# Substitutions in an Antibody Fv Against a Nucleoside Deaminase

The target is a nucleoside deaminase from Alphaproteobacteria; the sequence shown may be one domain of it. The binder is an antibody Fv, with residues numbered sequentially along each chain. Every structure and every outcome here is a model's computation, and no experiment has checked any of them.

Target sequence: MQTDTDEHWMQMAIDVARSKGSDPSTSPLGCVIVLDGRVIAAERNQTKELPDATAHAEMMAIRRACEQTGELELRGATLYSTLQPCGMCTMASIWSKVGRVVYGAGRNDVHPMYFEAKHVDTLGFIEDAYRDDIEIEGGCLRDACAELYYGPDADLNKEEQANL

Starting antibody, heavy then light chain: VH: QVQLQQPGTDLVKPGASVKLSCKASGYDLTYSRMHWVKQRPGQGLEWIGNINLYSGNANQNEKFKNKATLTVDKSSSTAYMHLSSLTSEDSAVYYCAITYDATPYWGQGTTLTVSS VL: DIVMTQSQKFMSTSVGDRVSVTCKASQNILSAVAWYQQKPGQSPKALIYSASRRLSGVPDRFTGSGSGTDFTLTISDVQSEDLTEYFCEQYFGIRATFGGGTKLEIK

This is the structural model for those sequences.
Amino acid sequence: MQTDTDEHWMQMAIDVARSKGSDPSTSPLGCVIVLDGRVIAAERNQTKELPDATAHAEMMAIRRACEQTGELELRGATLYSTLQPCGMCTMASIWSKVGRVVYGAGRNDVHPMYFEAKHVDTLGFIEDAYRDDIEIEGGCLRDACAELYYGPDADLNKEEQANL
Amino acid sequence: QVQLQQPGTDLVKPGASVKLSCKASGYDLTYSRMHWVKQRPGQGLEWIGNINLYSGNANQNEKFKNKATLTVDKSSSTAYMHLSSLTSEDSAVYYCAITYDATPYWGQGTTLTVSS
Amino acid sequence: DIVMTQSQKFMSTSVGDRVSVTCKASQNILSAVAWYQQKPGQSPKALIYSASRRLSGVPDRFTGSGSGTDFTLTISDVQSEDLTEYFCEQYFGIRATFGGGTKLEIK
């Protein structure tokens, strides 16, 4: 058995996403940041609780990791997110200097309600970054991550869609 | 494979200072943190602190704030721990340790004896 | 700092038995726990990381369980070489804390 595989860390992110229940309508995102095989942040979406419209799991995790390490930069760390980061969180990841971003479910694996825009190419944001040493990969525990969310064909009324 | 090399023993007098070393080899250390752990004879493990080998930023157990100072020589991949104002309470084995890809690697430890 | 408590300093067992060593964290640390074995005069040897995952080369008789605040190392079919000391470690974040240790002794 391989130690410290991406799947191990993504499973932890799934567990974080479920820590306040498993209701897809609450945007149950989990994010874990790992450096040297150590968890330096583990956060879920907290937009409603704070309230803070920007308190996505990735944003909270980046802030916590910087606070805990006392570092402005998270070089060498990997950010694991249960869902493909949106445009905001992708740019925050670039600014944080992480070495890798790994996500589970992609935007096409879930209902569009979890994303701010129809056609934003966040993989293109990584390619366009001045840094040439950041990697991004999707599909880590894809099916398990997608189960946290409404499927792409879910029939939702307007009030159920957080991006409206 | 990761290896951590520490000197085996050091004998010092009370009131003196000592600088313990830990040289890492066998992988890219660019962003790794080196940890230091104290173990007195017959007692448990006590985390002293760690240092980022890239930035030199250290985080320390408050208990050791005025006892230990952590530094790094980035060019030689060597971490140092300076222990000051030595007393018999400082006689212990001092380990360095690093976790890489979730696998912890430990040095063999330096046995420090503080004796008049 | 997060405190790790191993409430039993000594435990008696016999070769072939099942024994469980426990560790409690002072706050939720998810699964950020490692278990170490230490024989006299040796460096600690890691057995378990992330609460339940065995390191390469560690016998199947060592299993870890728990999450949140309560963690357990279970040794099934105890062997004579297992009668030594065990420590838990939390590594949530960049700091670390060790439990006080539990020594397994022959009954």

## Heavy aspartate 101 to tyrosine, light arginine 53 to threonine, light glutamate 89 to asparagine

The starting antibody is the first parent. Its heavy Asp101, in CDR-H3, has no lasting contact with the target. Light Arg53, in CDR-L2, lies against target His8, and light Glu89, in CDR-L3, only grazes target Arg38. What happens when all three change together?

Result: the predicted effect is strongly negative, and the parent stays. The model no longer places the antibody dependably, so no new contacts can be read. Two of the substitutions remove a charge and the third shortens a long side chain to a small one, which may contribute, but the three cannot be separated.

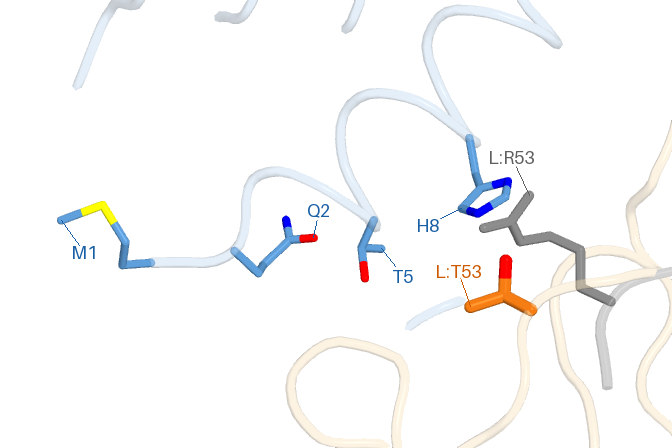
Close-up of light arginine 53 to threonine, with target Met1, Gln2, Thr5 and His8; the old side chain is gray, the new one orange and the target blue. Each close-up shows one of several predicted models, with close polar atoms joined by dashes; the discussion ignores those that don't recur across predictions.

## Heavy tyrosine 54 to serine, light tyrosine 49 to lysine

In the parent, heavy Tyr54 of CDR-H2 packs against target Arg75. Light Tyr49, a framework residue, makes only slight contact with target Thr3. Can a small polar residue and a charged one stand in for these two aromatics?

Result: this variant ranks far worse, and the parent is kept. No reliable binding position emerges. Serine has no ring to cover Arg75, which probably matters, though the lysine may be equally to blame.

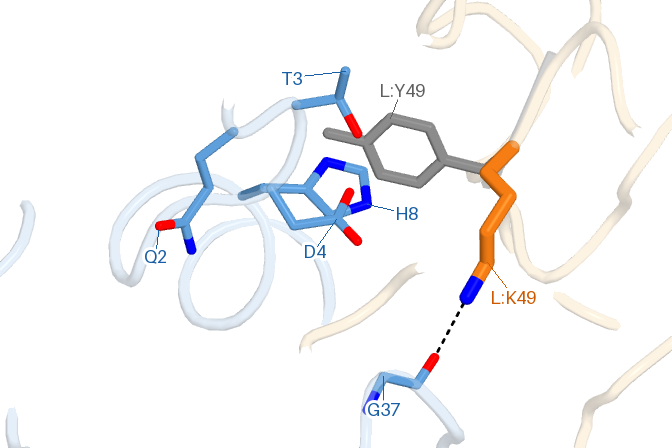
Close-up of light tyrosine 49 to lysine, with target Gln2, Thr3, Asp4, His8 and Gly37.

## Heavy tyrosine 31 to asparagine, heavy aspartate 101 to asparagine

Heavy Tyr31, in CDR-H1, rests on target Arg75 and Gly76. Asp101 still has no steady partner on the target. Does the antibody manage with asparagine at both positions?

Result: the pair is predicted to be severely damaging, so the parent is unchanged. The modelled placement becomes unreliable. Asparagine offers less surface than tyrosine to Arg75 and Gly76, a possible cause; the contacts give no explanation for any effect at 101.

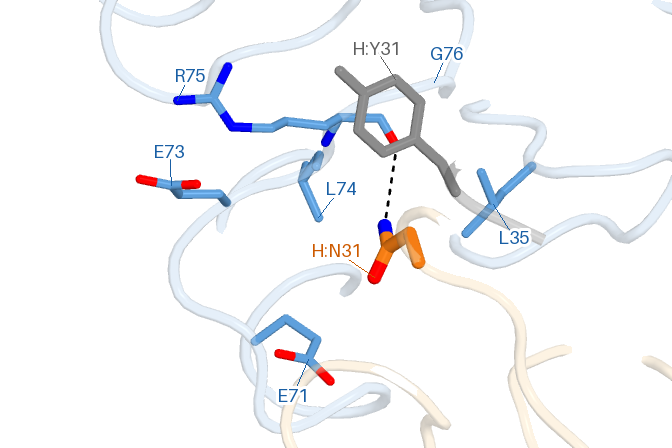
Close-up of heavy tyrosine 31 to asparagine, with target Leu35, Glu71, Glu73, Leu74, Arg75 and Gly76.

## Heavy tyrosine 54 to aspartate, light glycine 93 to arginine, light alanine 96 to aspartate

Heavy Tyr54 again starts out packed on target Arg75. Light Gly93, in CDR-L3, pairs backbone to backbone with target Val39, on a strand, while light Ala96 lightly touches target Arg38. Aspartate could in principle attract either arginine. Do the new charges help?

Result: predicted affinity falls sharply, and the parent carries on. The model finds no dependable pose. Arginine 93 puts a bulky, positive side chain where there was none, close to Arg38, which likely hurts, but its share of the loss is not isolated.

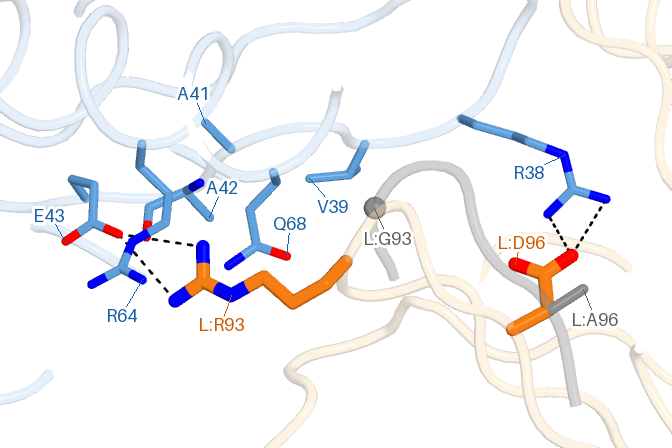
Close-up of light glycine 93 to arginine and light alanine 96 to aspartate, with target Arg38, Val39, Ala41, Ala42, Glu43, Arg64 and Gln68.

## Light arginine 53 to lysine, light glycine 93 to alanine

These are two milder substitutions. Light Arg53 touches target His8, and lysine would keep its positive charge. Light Gly93 holds its backbone pairing with target Val39, and alanine adds just one methyl group. Is gentle enough?

Result: no. The variant is expected to be a much weaker binder, with no trustworthy placement, and the parent remains. Retaining a positive charge at 53 does not rescue the pair. Even a small side chain at 93 may crowd the strand contact, though either change could be responsible.

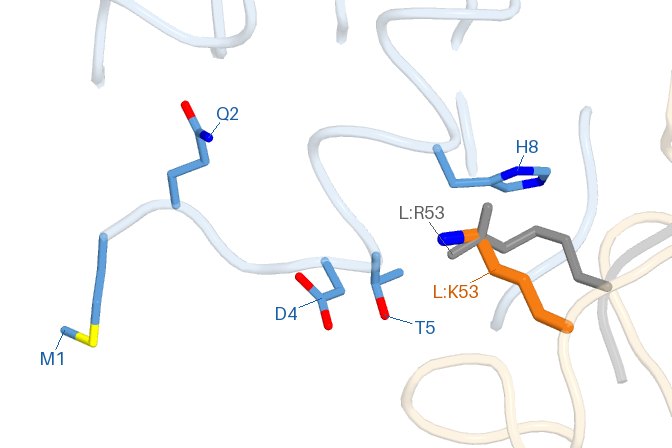
Close-up of light arginine 53 to lysine, with target Met1, Gln2, Asp4, Thr5 and His8.

## Heavy alanine 102 to lysine, light glycine 93 to methionine

Heavy Ala102, in CDR-H3, just brushes target Gly37. Light Gly93 is still the backbone partner of target Val39. What do two long side chains do here, one charged and one greasy?

Result: the variant ranks far worse, and the parent holds its place. Its pose is not confidently predicted. Methionine's bulk at 93 is a plausible reason, but lysine 102 arrives with it and cannot be cleared.

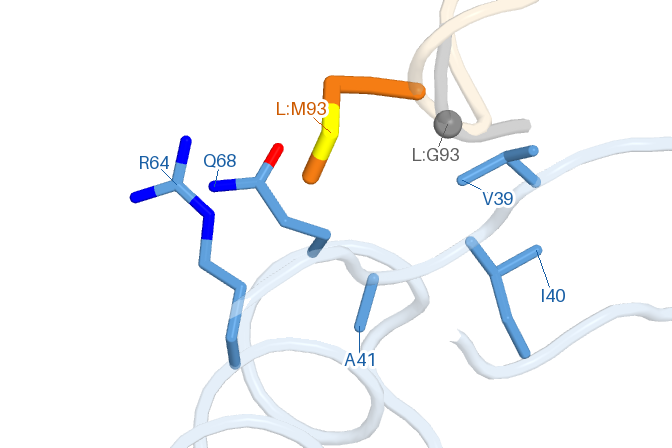
Close-up of light glycine 93 to methionine, with target Val39, Ile40, Ala41, Arg64 and Gln68.

## Heavy tyrosine 54 to phenylalanine, heavy aspartate 101 to valine

Phenylalanine keeps the ring that heavy Tyr54 sets against target Arg75 and drops only the hydroxyl. Valine takes away the charge of heavy Asp101, which does not steadily touch the target. Is the ring sufficient?

Result: the predicted effect is negative, and the parent stays. This time the antibody is still placed with confidence: Phe54 packs on Arg75, Val101 contacts nothing lasting, and heavy Asn57 gains a hydrogen bond to target Glu71. The contacts therefore do not explain the drop.

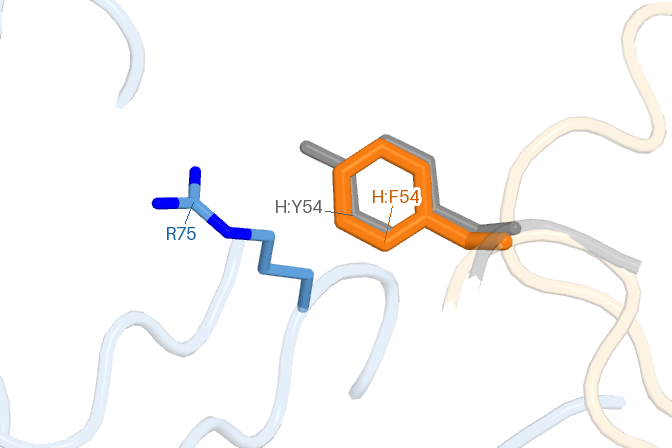
Close-up of heavy tyrosine 54 to phenylalanine, with target Arg75.

## Heavy tyrosine 31 to phenylalanine, heavy serine 55 to histidine, light arginine 54 to leucine

Heavy Tyr31 packs on target Arg75 and Gly76. Heavy Ser55, in CDR-H2, hydrogen-bonds to target Glu71. Light Arg54, in CDR-L2, has no steady contact. How does the interface take this trio?

Result: the trio is predicted to be highly damaging, and the parent is retained. The placement cannot be trusted. Phenylalanine preserves the ring at 31, so losing aromaticity there is not the answer; histidine's extra size at 55 may be, but this remains unproven.

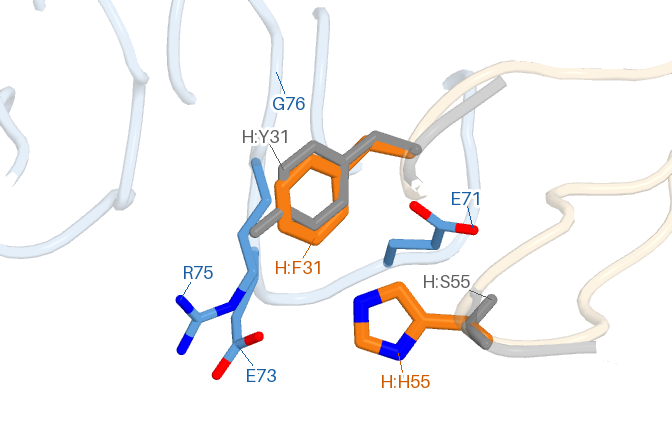
Close-up of heavy tyrosine 31 to phenylalanine and heavy serine 55 to histidine, with target Glu71, Glu73, Arg75 and Gly76.

## Heavy asparagine 52 to glycine, heavy tyrosine 54 to phenylalanine, light leucine 30 to valine

Heavy Asn52, in CDR-H2, hydrogen-bonds to target Glu71, and heavy Tyr54 covers target Arg75. Light Leu30, in CDR-L1, packs on target Met12, in a helix. Can all three be trimmed at once?

Result: predicted affinity drops heavily, and the parent goes forward unaltered. The model loses a dependable pose. Glycine has no side chain to bond with Glu71, a likely contributor, while valine also leaves less surface for Met12.

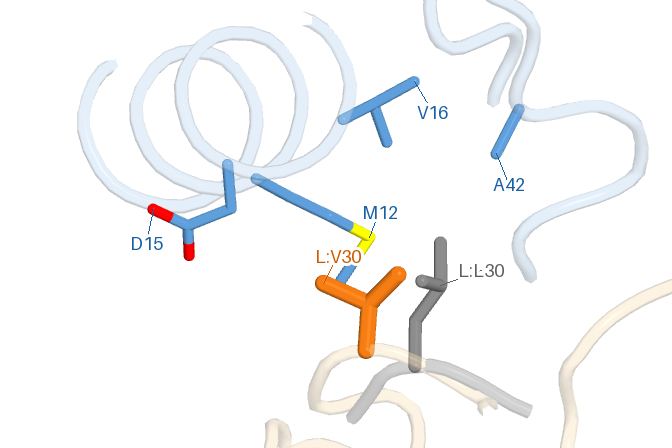
Close-up of light leucine 30 to valine, with target Met12, Asp15, Val16 and Ala42.

## Heavy arginine 33 to histidine, heavy asparagine 57 to tyrosine

Heavy Arg33, in CDR-H1, is busy: its backbone hydrogen-bonds to target Asp36, and its side chain bonds to the backbone of target Thr69 and forms a salt bridge with target Glu71. Heavy Asn57, in CDR-H2, packs on Glu71. Is giving up the salt bridge worth a larger residue at 57?

Result: the variant ranks better and becomes the new parent. His33 keeps the backbone bond to Asp36, adds another hydrogen bond to that residue and packs on target Leu35. Tyr57 reaches Gly70 as well as Glu71. Tyrosine's larger surface may make up for the lost salt bridge, though the two effects are not separated.

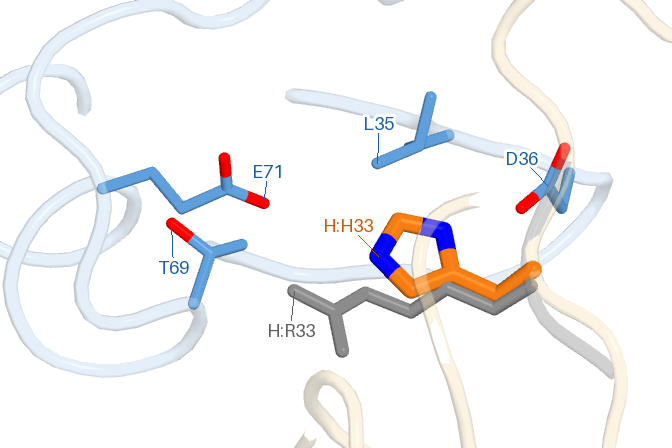
Close-up of heavy arginine 33 to histidine, with target Leu35, Asp36, Thr69 and Glu71.

## Heavy tyrosine 31 to arginine, heavy serine 55 to asparagine, heavy tyrosine 57 to glycine

In the new parent, heavy Tyr31 sits on target Arg75 and Gly76, heavy Ser55 bonds to target Glu71, and heavy Tyr57 packs on Gly70 and Glu71. What follows from replacing all three?

Result: the variant is expected to be a far weaker binder, and the parent is kept. No confident placement survives. Arginine 31 would bring positive charge toward Arg75, and glycine 57 removes a whole side chain; either could contribute.

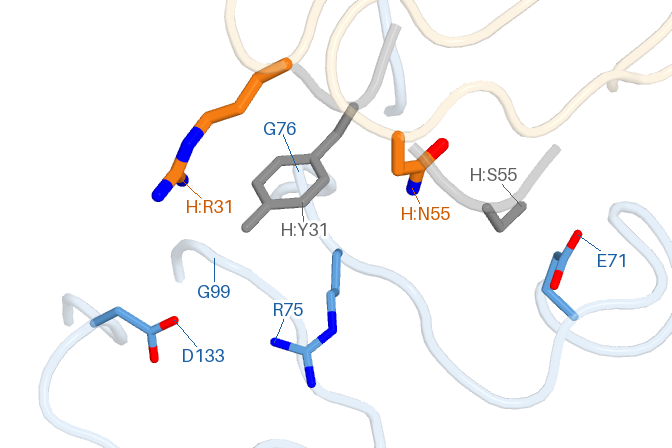
Close-up of heavy tyrosine 31 to arginine and heavy serine 55 to asparagine, with target Glu71, Arg75, Gly76, Gly99 and Asp133.

## Heavy alanine 102 to tyrosine, light leucine 55 to histidine, light tyrosine 91 to alanine

Heavy Ala102 still merely skims target Gly37. Light Leu55, in CDR-L2, has no steady contact, and light Tyr91, in CDR-L3, packs on target Arg38. What comes of enlarging one loop residue and shrinking another?

Result: the combination is predicted to be highly advantageous, and it becomes the parent. Tyr102 packs on target Thr5, Trp9 and Gly37 and hydrogen-bonds to Trp9. Ala91 still touches Arg38 and gains a backbone pairing with Val39; His55 touches nothing lasting. Elsewhere, light Ala32 reaches Val39, light Ser50 reaches Trp9, and light Arg53 forms a salt bridge with target Asp4, while heavy His33 loses its packing on Leu35. An aromatic residue suits the neighborhood of Trp9, a probable part of the gain.

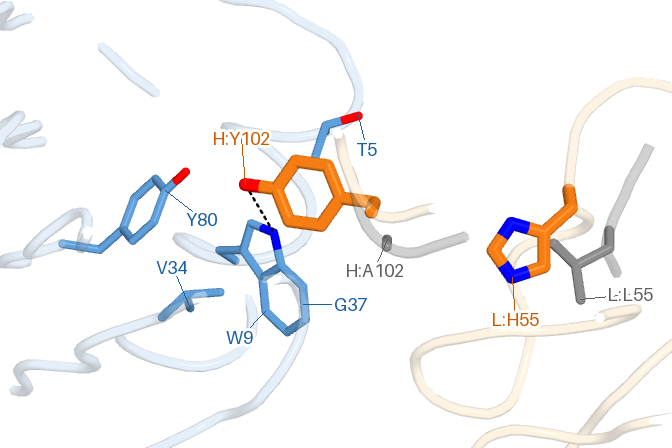
Close-up of heavy alanine 102 to tyrosine and light leucine 55 to histidine, with target Thr5, Trp9, Val34, Gly37 and Tyr80.

## Heavy tyrosine 57 to leucine, heavy tyrosine 102 to leucine, light tyrosine 49 to phenylalanine

Heavy Tyr57 packs on target Gly70 and Glu71, and heavy Tyr102 engages Thr5, Trp9 and Gly37. Light Tyr49 now lightly touches Thr5 and Trp9. Are these tyrosines needed as tyrosines?

Result: the predicted effect is neutral, and the parent stays. Leu57 keeps only Glu71, Leu102 only Thr5, and Phe49 a faint touch on Trp9. Contacts shrink without a predicted cost, perhaps because the replacements are still sizeable and nonpolar.

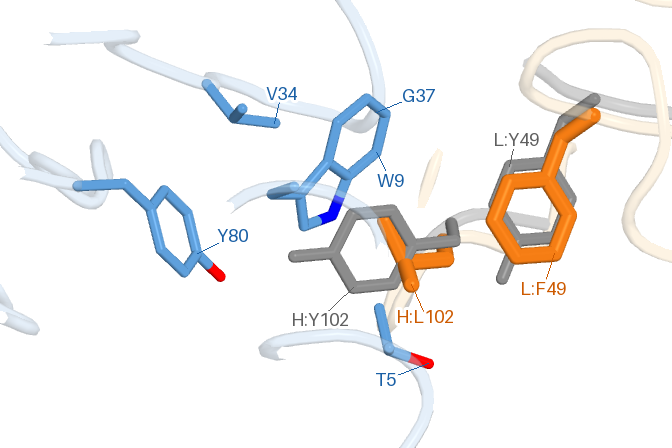
Close-up of heavy tyrosine 102 to leucine and light tyrosine 49 to phenylalanine, with target Thr5, Trp9, Val34, Gly37 and Tyr80.

## Heavy serine 32 to histidine, light arginine 95 to lysine

Heavy Ser32, in CDR-H1, makes slight contact with target Asp36. Light Arg95, in CDR-L3, hydrogen-bonds to target Arg38 through its backbone. Does either side chain matter much?

Result: the pair is predicted to be tolerated, with no real change in rank, so the parent stands. His32 packs on Asp36, and Lys95 keeps the same backbone bond. That bond does not depend on the side chain, which fits the lysine's mildness.

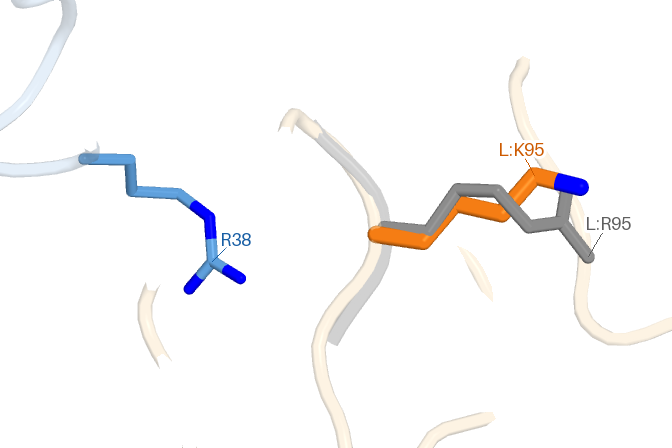
Close-up of light arginine 95 to lysine, with target Arg38.

## Heavy serine 32 to histidine, heavy histidine 33 to arginine

Heavy Ser32 is still near target Asp36, and heavy His33 now makes only light contact with Leu35, Asp36 and Glu71. Does returning arginine to 33, beside a histidine at 32, improve matters?

Result: predicted affinity holds about level, and the parent is not replaced. His32 packs on Asp36. Arg33 regains its backbone bond to Asp36 and its salt bridge with Glu71, and heavy Asn59 bonds to the backbone of Thr69. Extra polar contacts do not guarantee a better ranking; the cost of stripping water from charged groups may offset them.

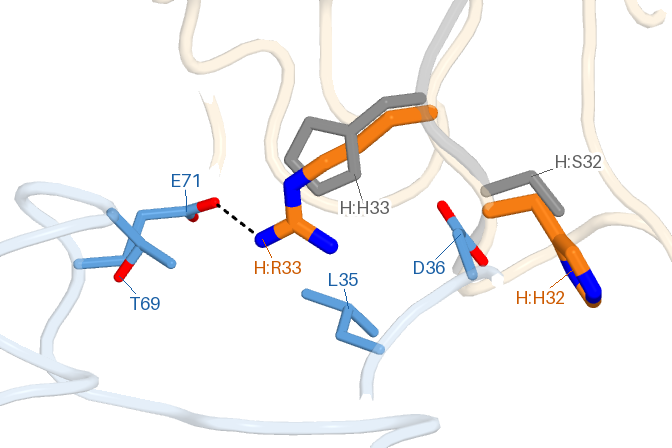
Close-up of heavy histidine 33 to arginine and heavy serine 32 to histidine, with target Leu35, Asp36, Thr69 and Glu71.

## The final design

The overall best is the last parent, which ranks far better than the starting antibody in the predictions. It carries heavy His33, Tyr57 and Tyr102, and light His55 and Ala91.

Final antibody, heavy then light chain: VH: QVQLQQPGTDLVKPGASVKLSCKASGYDLTYSHMHWVKQRPGQGLEWIGNINLYSGYANQNEKFKNKATLTVDKSSSTAYMHLSSLTSEDSAVYYCAITYDYTPYWGQGTTLTVSS VL: DIVMTQSQKFMSTSVGDRVSVTCKASQNILSAVAWYQQKPGQSPKALIYSASRRHSGVPDRFTGSGSGTDFTLTISDVQSEDLTEYFCEQAFGIRATFGGGTKLEIK

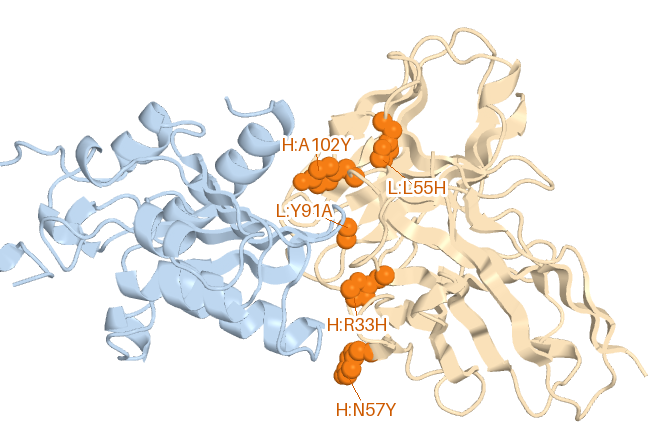
The whole final complex, with the target pale blue, the binder pale orange and the side chains that differ from the start shown as orange spheres.

## What this target wants from a binder

Around target Arg75 and Glu71, the predictions favor tyrosine at heavy 31 and 54, and the small polar residues asparagine at 52 and serine at 55. Every replacement tried at these positions ranks worse, but always in company, so the individual costs are uncertain. At heavy 57, a sizeable side chain is favored: tyrosine appears in a better variant and leucine in a neutral one, while glycine appears in a failure.

Near target Thr5 and Trp9, heavy 102 favors a large, uncharged side chain. Tyrosine makes the richest contacts, leucine is tolerated alongside other changes, and lysine appears only in a failed pair. Light 49 accepts phenylalanine in a neutral variant, whereas lysine there accompanies a loss.

Along the strand at Arg38 and Val39, light 93 is best left as glycine: arginine, alanine and methionine all coincide with large losses. Alanine at 91 is compatible with the best design. Light Arg53, beside Asp4 and His8, is also worth keeping, since neither threonine nor lysine succeeds in its combination, and leucine at light 30 suits Met12.

Some positions look forgiving. Heavy 33 works as histidine or arginine, heavy 32 accepts histidine, and light 95 accepts lysine. Heavy Asp101 is a caution: it has no steady target contact, yet all three variants that replace it rank worse. What the predictions advise against, then, is bulk at light 93, loss of the tyrosines over Arg75, and the assumption that a residue without contacts is free to change.